# Designing a minibinder for coenzyme F420 hydrogenase subunit delta

The target is coenzyme F420 hydrogenase subunit delta.

Target sequence: MPYDAEILVVGCGNILFKDDGFGPEVIKALEEYFKDREKPDNVMFIDAGTGGPHFVFSLPHEEWKKMIVVDVVEFNAEPGTLRKFDVTEIPKGSYENMHTWPVSQPLHELSEKIDVVVIGCKPKEISAPNVEMGLTPPVKKAIPRAIQMILDEIGVSK

Starting binder sequence: NHVFVQEIFQAMNSEERQRAIRRTMRFLPRFRRAARRDPALTRFATQLLDILDGLDPDDEDDNRIYYSIVDVAGLLAQLQ

Computed backbone of the complex, before any changes:
Amino acid sequence: MPYDAEILVVGCGNILFKDDGFGPEVIKALEEYFKDREKPDNVMFIDAGTGGPHFVFSLPHEEWKKMIVVDVVEFNAEPGTLRKFDVTEIPKGSYENMHTWPVSQPLHELSEKIDVVVIGCKPKEISAPNVEMGLTPPVKKAIPRAIQMILDEIGVSK
Amino acid sequence: NHVFVQEIFQAMNSEERQRAIRRTMRFLPRFRRAARRDPALTRFATQLLDILDGLDPDDEDDNRIYYSIVDVAGLLAQLQ
């Protein structure tokens, strides 16, 4: 079974389109954080891109106890602001407007079976369909704090 | 999708990765011809082709770019 862990941290988005790369960039930064540190055996980090989240959220795995979804979320705040969302706080279809894949429904269904939290970052700019790689400064500056929020959620104190 | 491409690609050697990149490159001219009446879409496909042509199959950051292009190429295929 792929992703055989108790806790999954899933980064969503596409690095081609400025701040839409936040999720993948956080996963990359998490992997770098643990290169010289011991990573807990019960946690996996997954860069799911834009096409992968629907597939990942739809997998039936009884071993999963918690999923942490890392993505940009449109909410009323300054760019780079981070917030934890419970899945019930995210209207069905809201992720569909930010990504071309319908990810909100499988995420809601998964949340009925396991603990799901979304760590959302307010984007400044998503450049799609124009290819402009690189996070805007306020979103890039949010990465260290996003990592700390994730470490807290997986039970790793610094 | 992104997740499967990543796992398969990481198991490949350099020559296999280069072949996969070239296979993806063959898709985009067909899409660009089909989208020729939309300058933004043709420009987008040209940007992706230019990026693919320059990728180093042994560079981890370039591999992440490739996976991201495959995600988009899958979406473009559905629009056709």

Every structure and binding outcome described here is predicted by computer, and none is measured.

## Helix 1 and the face of helix 4

Trial 1 applies H2M and Q78I to the starting design, the initial template. Binder H2 hydrogen-bonds to target D47 and lies along D47, A48 and G49, while binder Q78 rests on target W101. The variant performs about the same in silico, so the template is kept. Methionine retains only target G49, and isoleucine finds no lasting partner, suggesting that neither original side chain is essential.

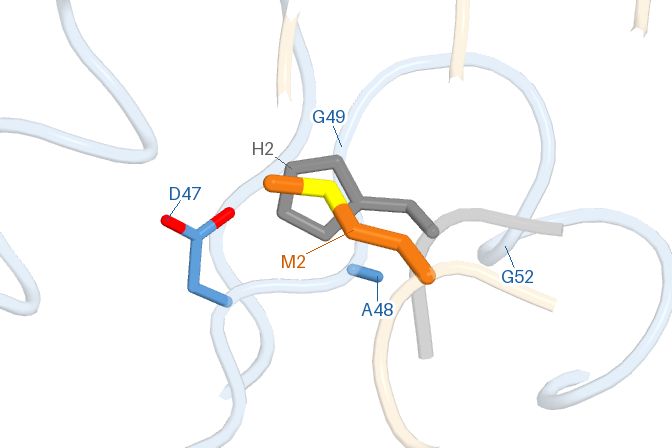
H2M beside target D47, A48 and G49, with the old side chain in gray, the new one in orange and target residues in blue. Dashes in these pictures mark polar contacts in a single prediction; the text follows the consensus of the predictions, so the two can differ.

Trial 2 pairs F4L with D71E. Binder F4 leans on target F55, and binder D71 hydrogen-bonds to the backbone of target T50. The pair is predicted to destabilize the complex greatly. Leucine loses target F55, although glutamate bonds to the backbones of both target T50 and G51. The longer acid may fit this loop poorly, but the two edits cannot be separated here.

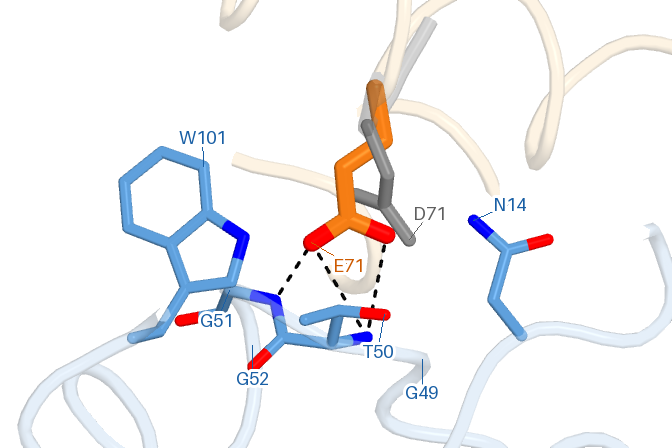
D71E with target N14, T50, G51 and W101.

Trial 3 combines F4I, at the contact with target F55, and S68Q. Binder S68 has a backbone hydrogen bond with target N14 and touches L16. This variant underperforms the template in silico. Isoleucine keeps target F55, while glutamine bonds to target T50 and the G13 backbone and contacts N14, I15 and L16. Fitting a larger residue against this loop may cost more than those contacts return.

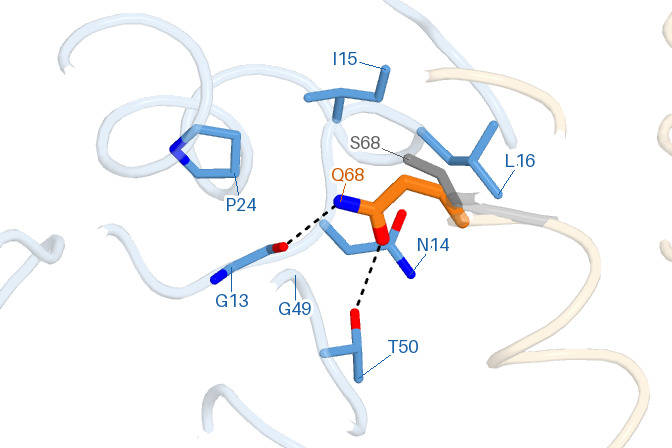
S68Q among target G13, N14, I15, L16 and T50.

In trial 4, I65L alters the residue against target M133, and D71L replaces the acid bonded to the target T50 backbone. A large destabilization of the complex is predicted. The binder cannot be placed reliably, so its new contacts are unknown. Putting a hydrocarbon against polar backbone groups is a plausible cause, though I65L may contribute.

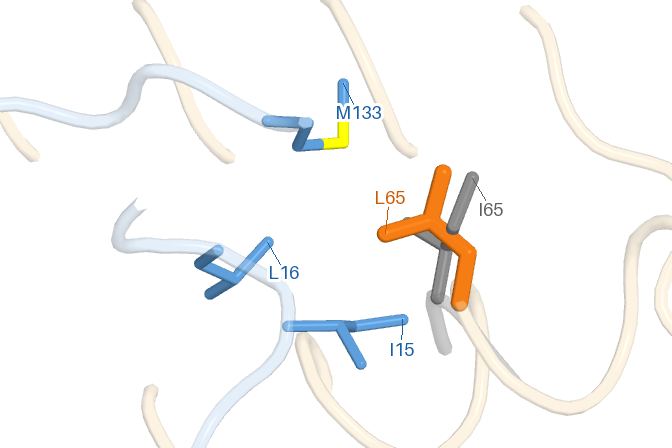
I65L near target I15, L16 and M133.

Trial 5 makes S68A, beside target N14 and L16, and Q78A, beside target W101. In silico, it slightly underperforms the template. Binder A68 keeps the backbone bond to target N14 and touches I15 and L16, whereas binder A78 has no persistent contact. The modest cost suggests that a small residue at binder position 68 is largely tolerated.

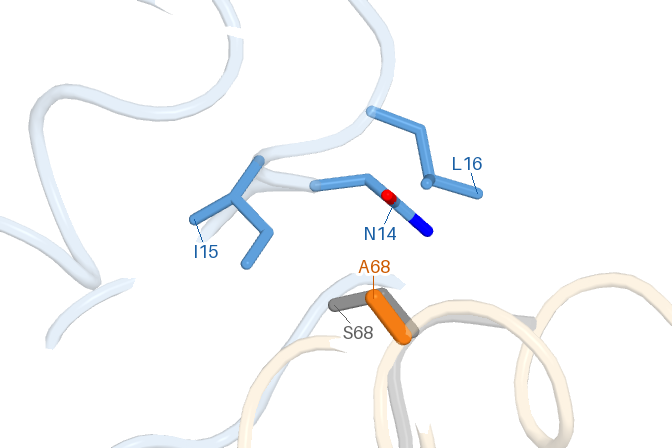
S68A alongside target N14, I15 and L16.

Trial 6 introduces Y66F and L75I. Binder Y66 has no regular partner on the target, and binder L75 lies against target T100 and W101. Together the edits are predicted to destabilize the complex. Phenylalanine also makes no lasting contact, isoleucine touches target T50 and W101, and binder H2 loses target D47. Isoleucine branches close to the backbone and may suit this helical site less well than leucine.

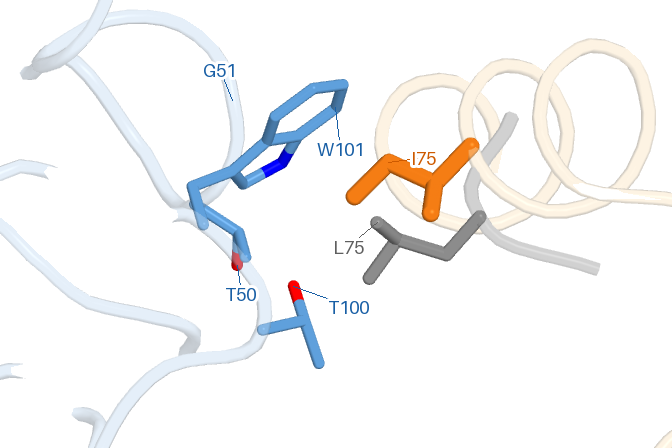
L75I with target T50, T100 and W101.

## The charged patch and the ends of the binder

Trial 7 tests E7F with R64M. Binder E7 only grazes target Y3, while binder R64 forms a salt bridge with target E25 and lies against the like-charged K28. The variant underperforms by a wide margin in silico. Phenylalanine reaches target Y3, G52, F55 and V56, and methionine touches target I15, P24, E25 and K28. The added nonpolar contact apparently cannot make up for lost polar interactions, including the salt bridge and the bond from binder H2 to target D47.

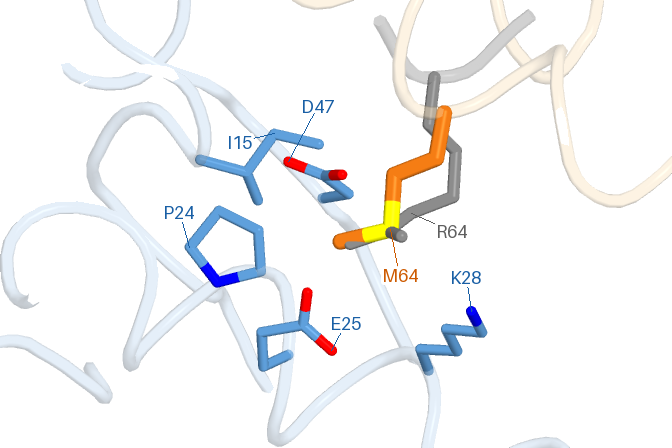
R64M among target I15, P24, E25 and K28.

Trial 8 makes F4W, at the contact with target F55, and R64W, at the salt bridge with target E25. These edits are predicted to destabilize the complex severely. Binder W4 touches target M1 and F55, and binder W64 covers target I15, P24, E25 and K28 while hydrogen-bonding to D47. Both replacements of binder R64 give up the salt bridge, which suggests that its charge matters, although neither is tested alone.

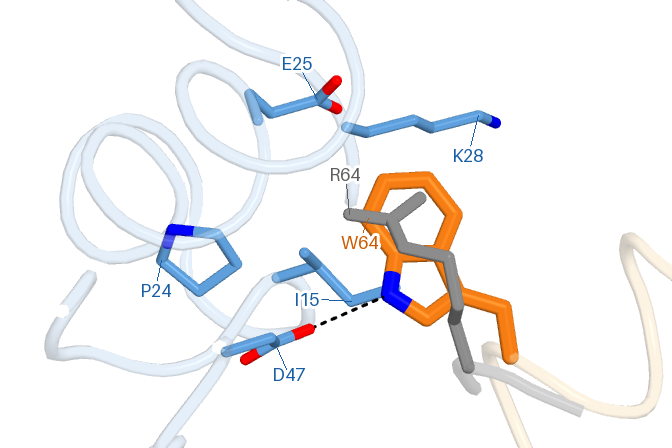
R64W with target I15, P24, E25, K28 and D47.

Trial 9 brings together N1I and Q78L. Binder N1 brushes target G51, G52 and F55, and binder Q78 contacts target W101. The result underperforms in silico. Leucine keeps target W101, but isoleucine holds no contact, and binder H2 loses its bond to target D47. The start of helix 1 may be unsettled by the change.

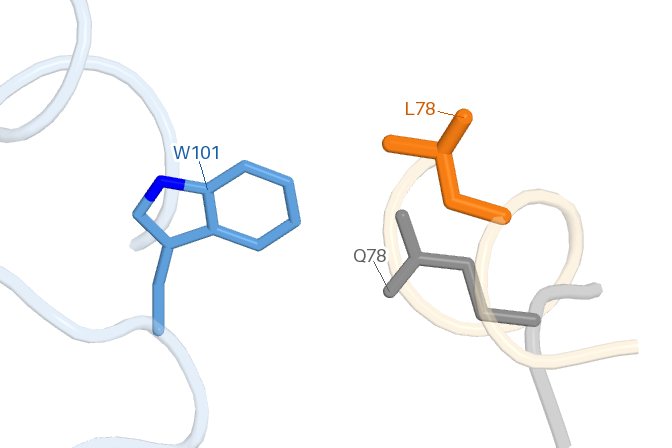
Q78L next to target W101.

## Helix 1 and the target loop around G49

Trial 10 applies F4L and P29R, still to the starting design. Binder F4 sits on target F55, and binder P29, in helix 2, has no sustained target contact. The pair is predicted to stabilize the complex greatly, and this variant becomes the template. Leucine keeps target F55, arginine has no lasting partner, and binder N1 and H2 gain contacts around target G51, G52 and F55, though the bond to target D47 goes.

These contacts hardly explain so large a gain. Proline disrupts helical hydrogen bonding, so replacing it may steady the fold. F4L also appears in the unfavorable trial 2, which points toward P29R without isolating it.

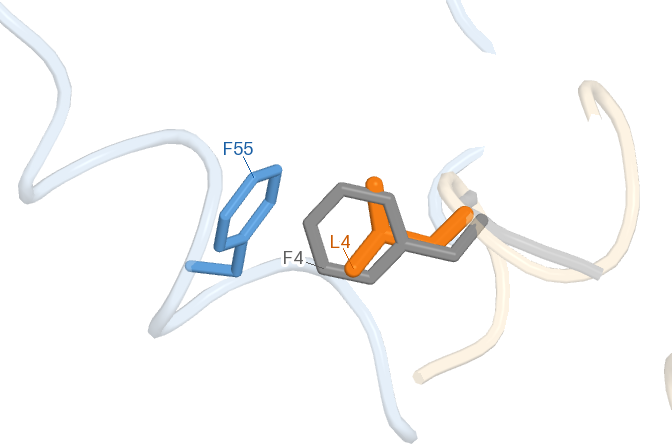
F4L next to target F55.

Trial 11 adds H2R and V3L. In the template, binder H2 lies along target D47, A48, G49 and G51, and binder V3 touches target Y3 and A48. The variant slightly outperforms the template in silico, and both edits are carried forward. Arginine forms a salt bridge with target D47, leucine moves to target G52, and binder L4 loses target F55. The new charge pair is a likely benefit, though the edits share the credit.

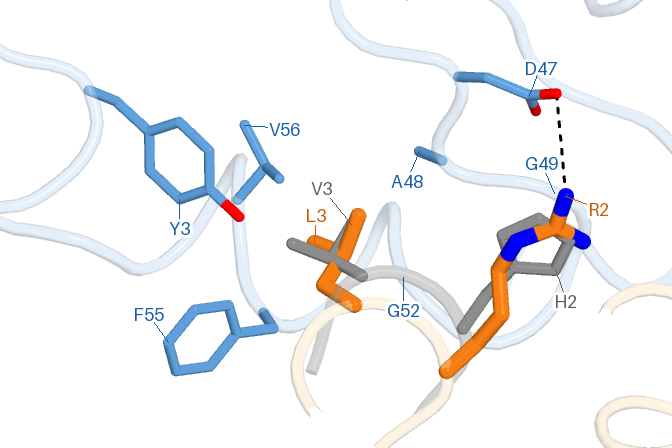
H2R and V3L with target Y3, D47, A48, G49 and G52.

Trial 12 makes the single edit N1M, where the asparagine only skims target F55. It is predicted to destabilize the complex. Methionine makes marginal contact with target G51, and binder R2 loses target G49. Asparagine often caps the start of a helix, a role that neither methionine nor the earlier isoleucine would fill well.

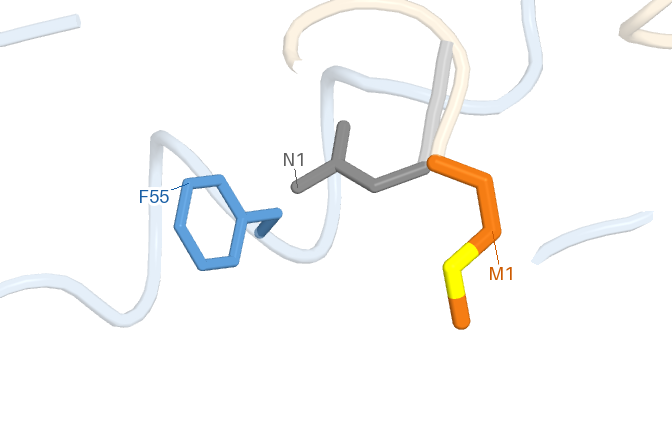
N1M near target F55.

Trial 13 combines L3K and D71T. Binder L3 rests on target G52, while binder D71 hydrogen-bonds to target T50 and to the backbones of T50 and G51. In silico, the variant underperforms heavily. The binder shifts, lysine has no stable partner, threonine scarcely reaches the loop, and binder R2 loses its salt bridge. With the glutamate and leucine variants, this suggests that binder position 71 needs both the length and the charge of aspartate, though each came with another edit.

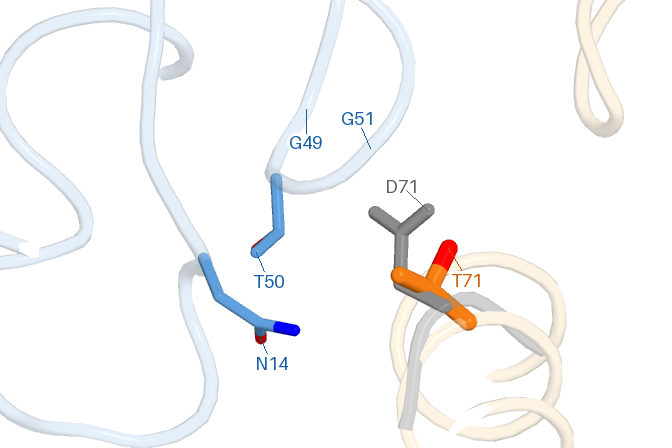
D71T beside target N14, G49, T50 and G51.

In trial 14, L3R changes the residue on target G52, and D61K reverses the charge that pairs with target K28. The complex is predicted to be strongly destabilized. Arginine touches target Y3, lysine has no lasting contact, and binder D71 loses part of its hydrogen bonding. Exchanging a salt bridge for possible repulsion from target K28 probably contributes.

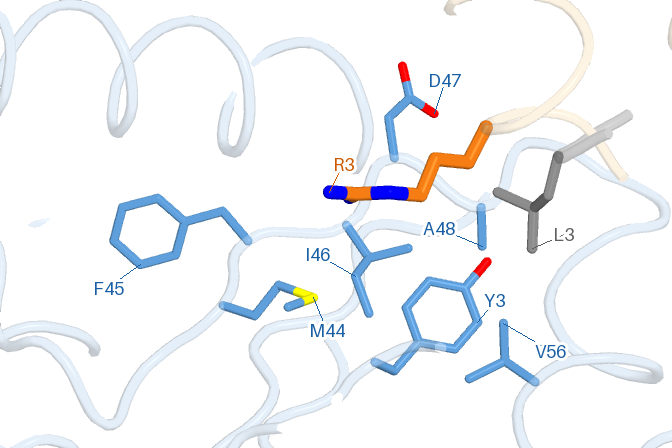
L3R with target Y3, I46, D47 and A48.

## Helices 3 and 4 and the neighboring target loops

Trial 15 tests Q47M and V72M. Binder Q47 hydrogen-bonds to target N130 and touches V131, and binder V72 sits against target F17. The variant underperforms the template in silico. The methionines keep target V131 and F17 respectively, but the bond to target N130 disappears, as does one from binder D71 to target T50. Lost polar contacts, or extra bulk beside binder D71, could be responsible.

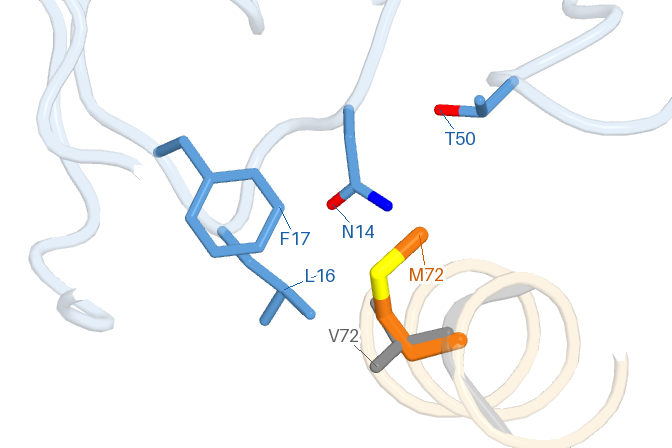
V72M among target N14, L16, F17 and T50.

Trial 16 makes L75V alone, at a leucine that now only brushes target T100. The edit is predicted to destabilize the complex. Valine contacts target M98, while in helix 1 binder R2 loses its salt bridge and binder L3 leaves target G52. As with isoleucine here, branching near the backbone may disturb helix 4 or the way the binder sits.

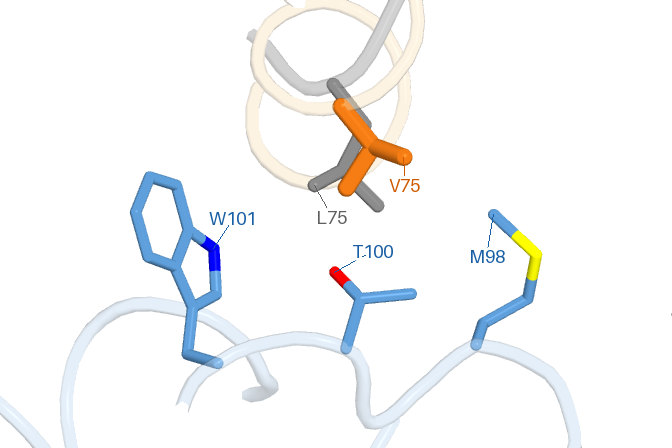
L75V with target M98, T100 and W101.

Trial 17 introduces S68L. The serine has a backbone bond with target N14 and nestles against I15 and L16. This variant drastically underperforms in silico. No dependable binding arrangement emerges, so the leucine's contacts cannot be described. Crowding is the likely reason, consistent with the alanine variant costing little and the glutamine variant more.

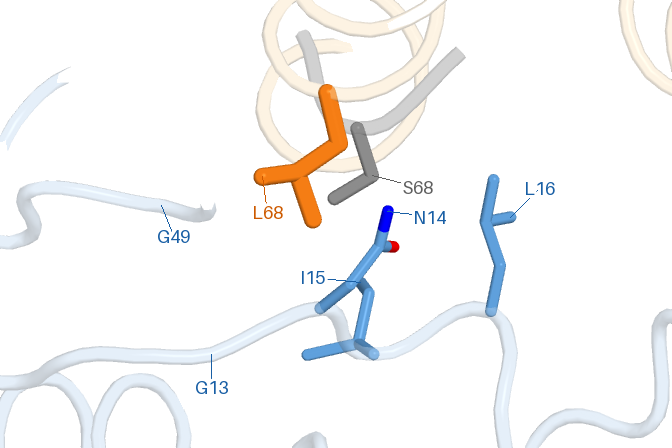
S68L near target G13, N14, I15 and L16.

Trial 18 pairs R2H with Q47Y. Binder R2 forms the salt bridge with target D47, and binder Q47 bonds to target N130 and touches V131. The edits are predicted to destabilize the complex sharply. Histidine still lies along target A48, G49 and G51, and tyrosine keeps target V131, but both polar links are gone. Since introducing binder R2 came with only a slight gain, the tyrosine may account for much of the loss.

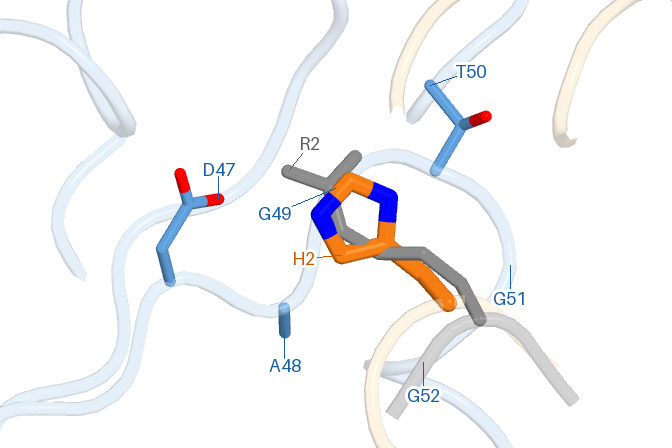
R2H alongside target D47, A48, G49 and G51.

Trial 19 makes F44I, where the binder's ring contacts target F17, P129 and V131. The variant outperforms the template slightly in silico and replaces it. Isoleucine keeps target F17 and V131 but gives up P129, and binder Q47 gains a hydrogen bond to the target V131 backbone. The smaller side chain may let helix 3 settle more comfortably against this loop.

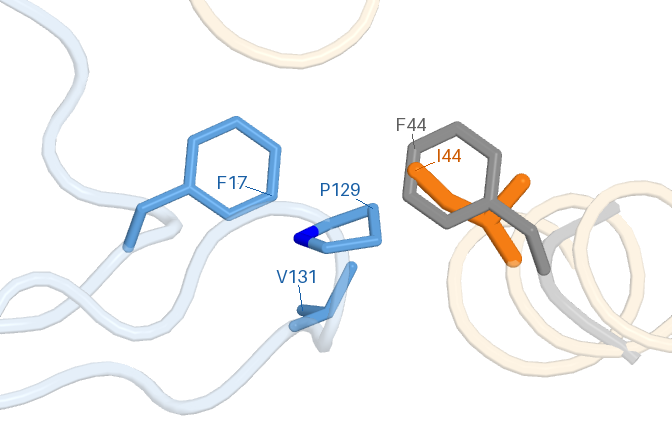
F44I with target F17, P129 and V131.

## The interface as a whole

The best design carries H2R, V3L, F4L, P29R and F44I. It far outperforms the starting design in silico, and its interface is predicted with confidence.

Final binder sequence: NRLLVQEIFQAMNSEERQRAIRRTMRFLRRFRRAARRDPALTRIATQLLDILDGLDPDDEDDNRIYYSIVDVAGLLAQLQ

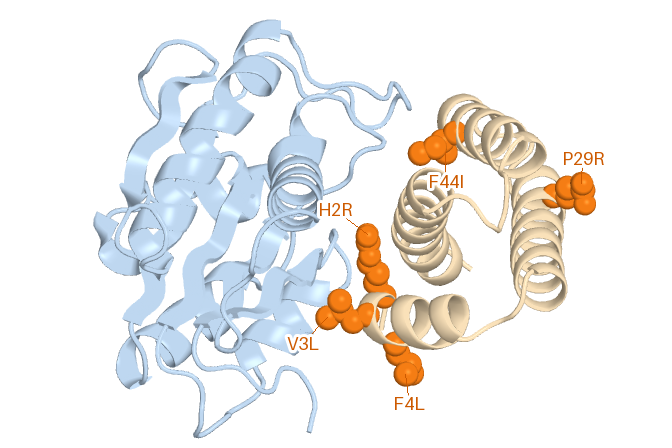
The whole final complex, with the target in pale blue, the binder in pale orange and side chains that differ from the start as orange spheres.

The predictions favor a closely fitted helix 4. Binder position 68 needs a small side chain, such as serine, against target N14, I15 and L16, and binder position 71 favors aspartate for bonding to target T50 and G51. Binder I65, I69 and V72 supply nonpolar contact with target M133, L16 and F17 respectively. Nearby, charges should complement the target: an acid at binder position 61 for target K28, and arginine at binder position 64 for target E25 and D47.

On helix 3, the favored design has isoleucine at position 44, against target F17 and V131, and glutamine at position 47, bonding to target N130 and the V131 backbone. Binder R43 and I51 add contacts with target N130 and M133. At the binder's N-terminus, the predictions favor N1, then R2 to pair with target D47, followed by L3 and L4. Helix 2 probably does better without its proline.

The predictions argue most directly against bulk at binder position 68, valine at 75 and methionine at 1. Paired edits also argue against trading salt bridges or hydrogen bonds for larger hydrophobic side chains, even when those touch more of the target.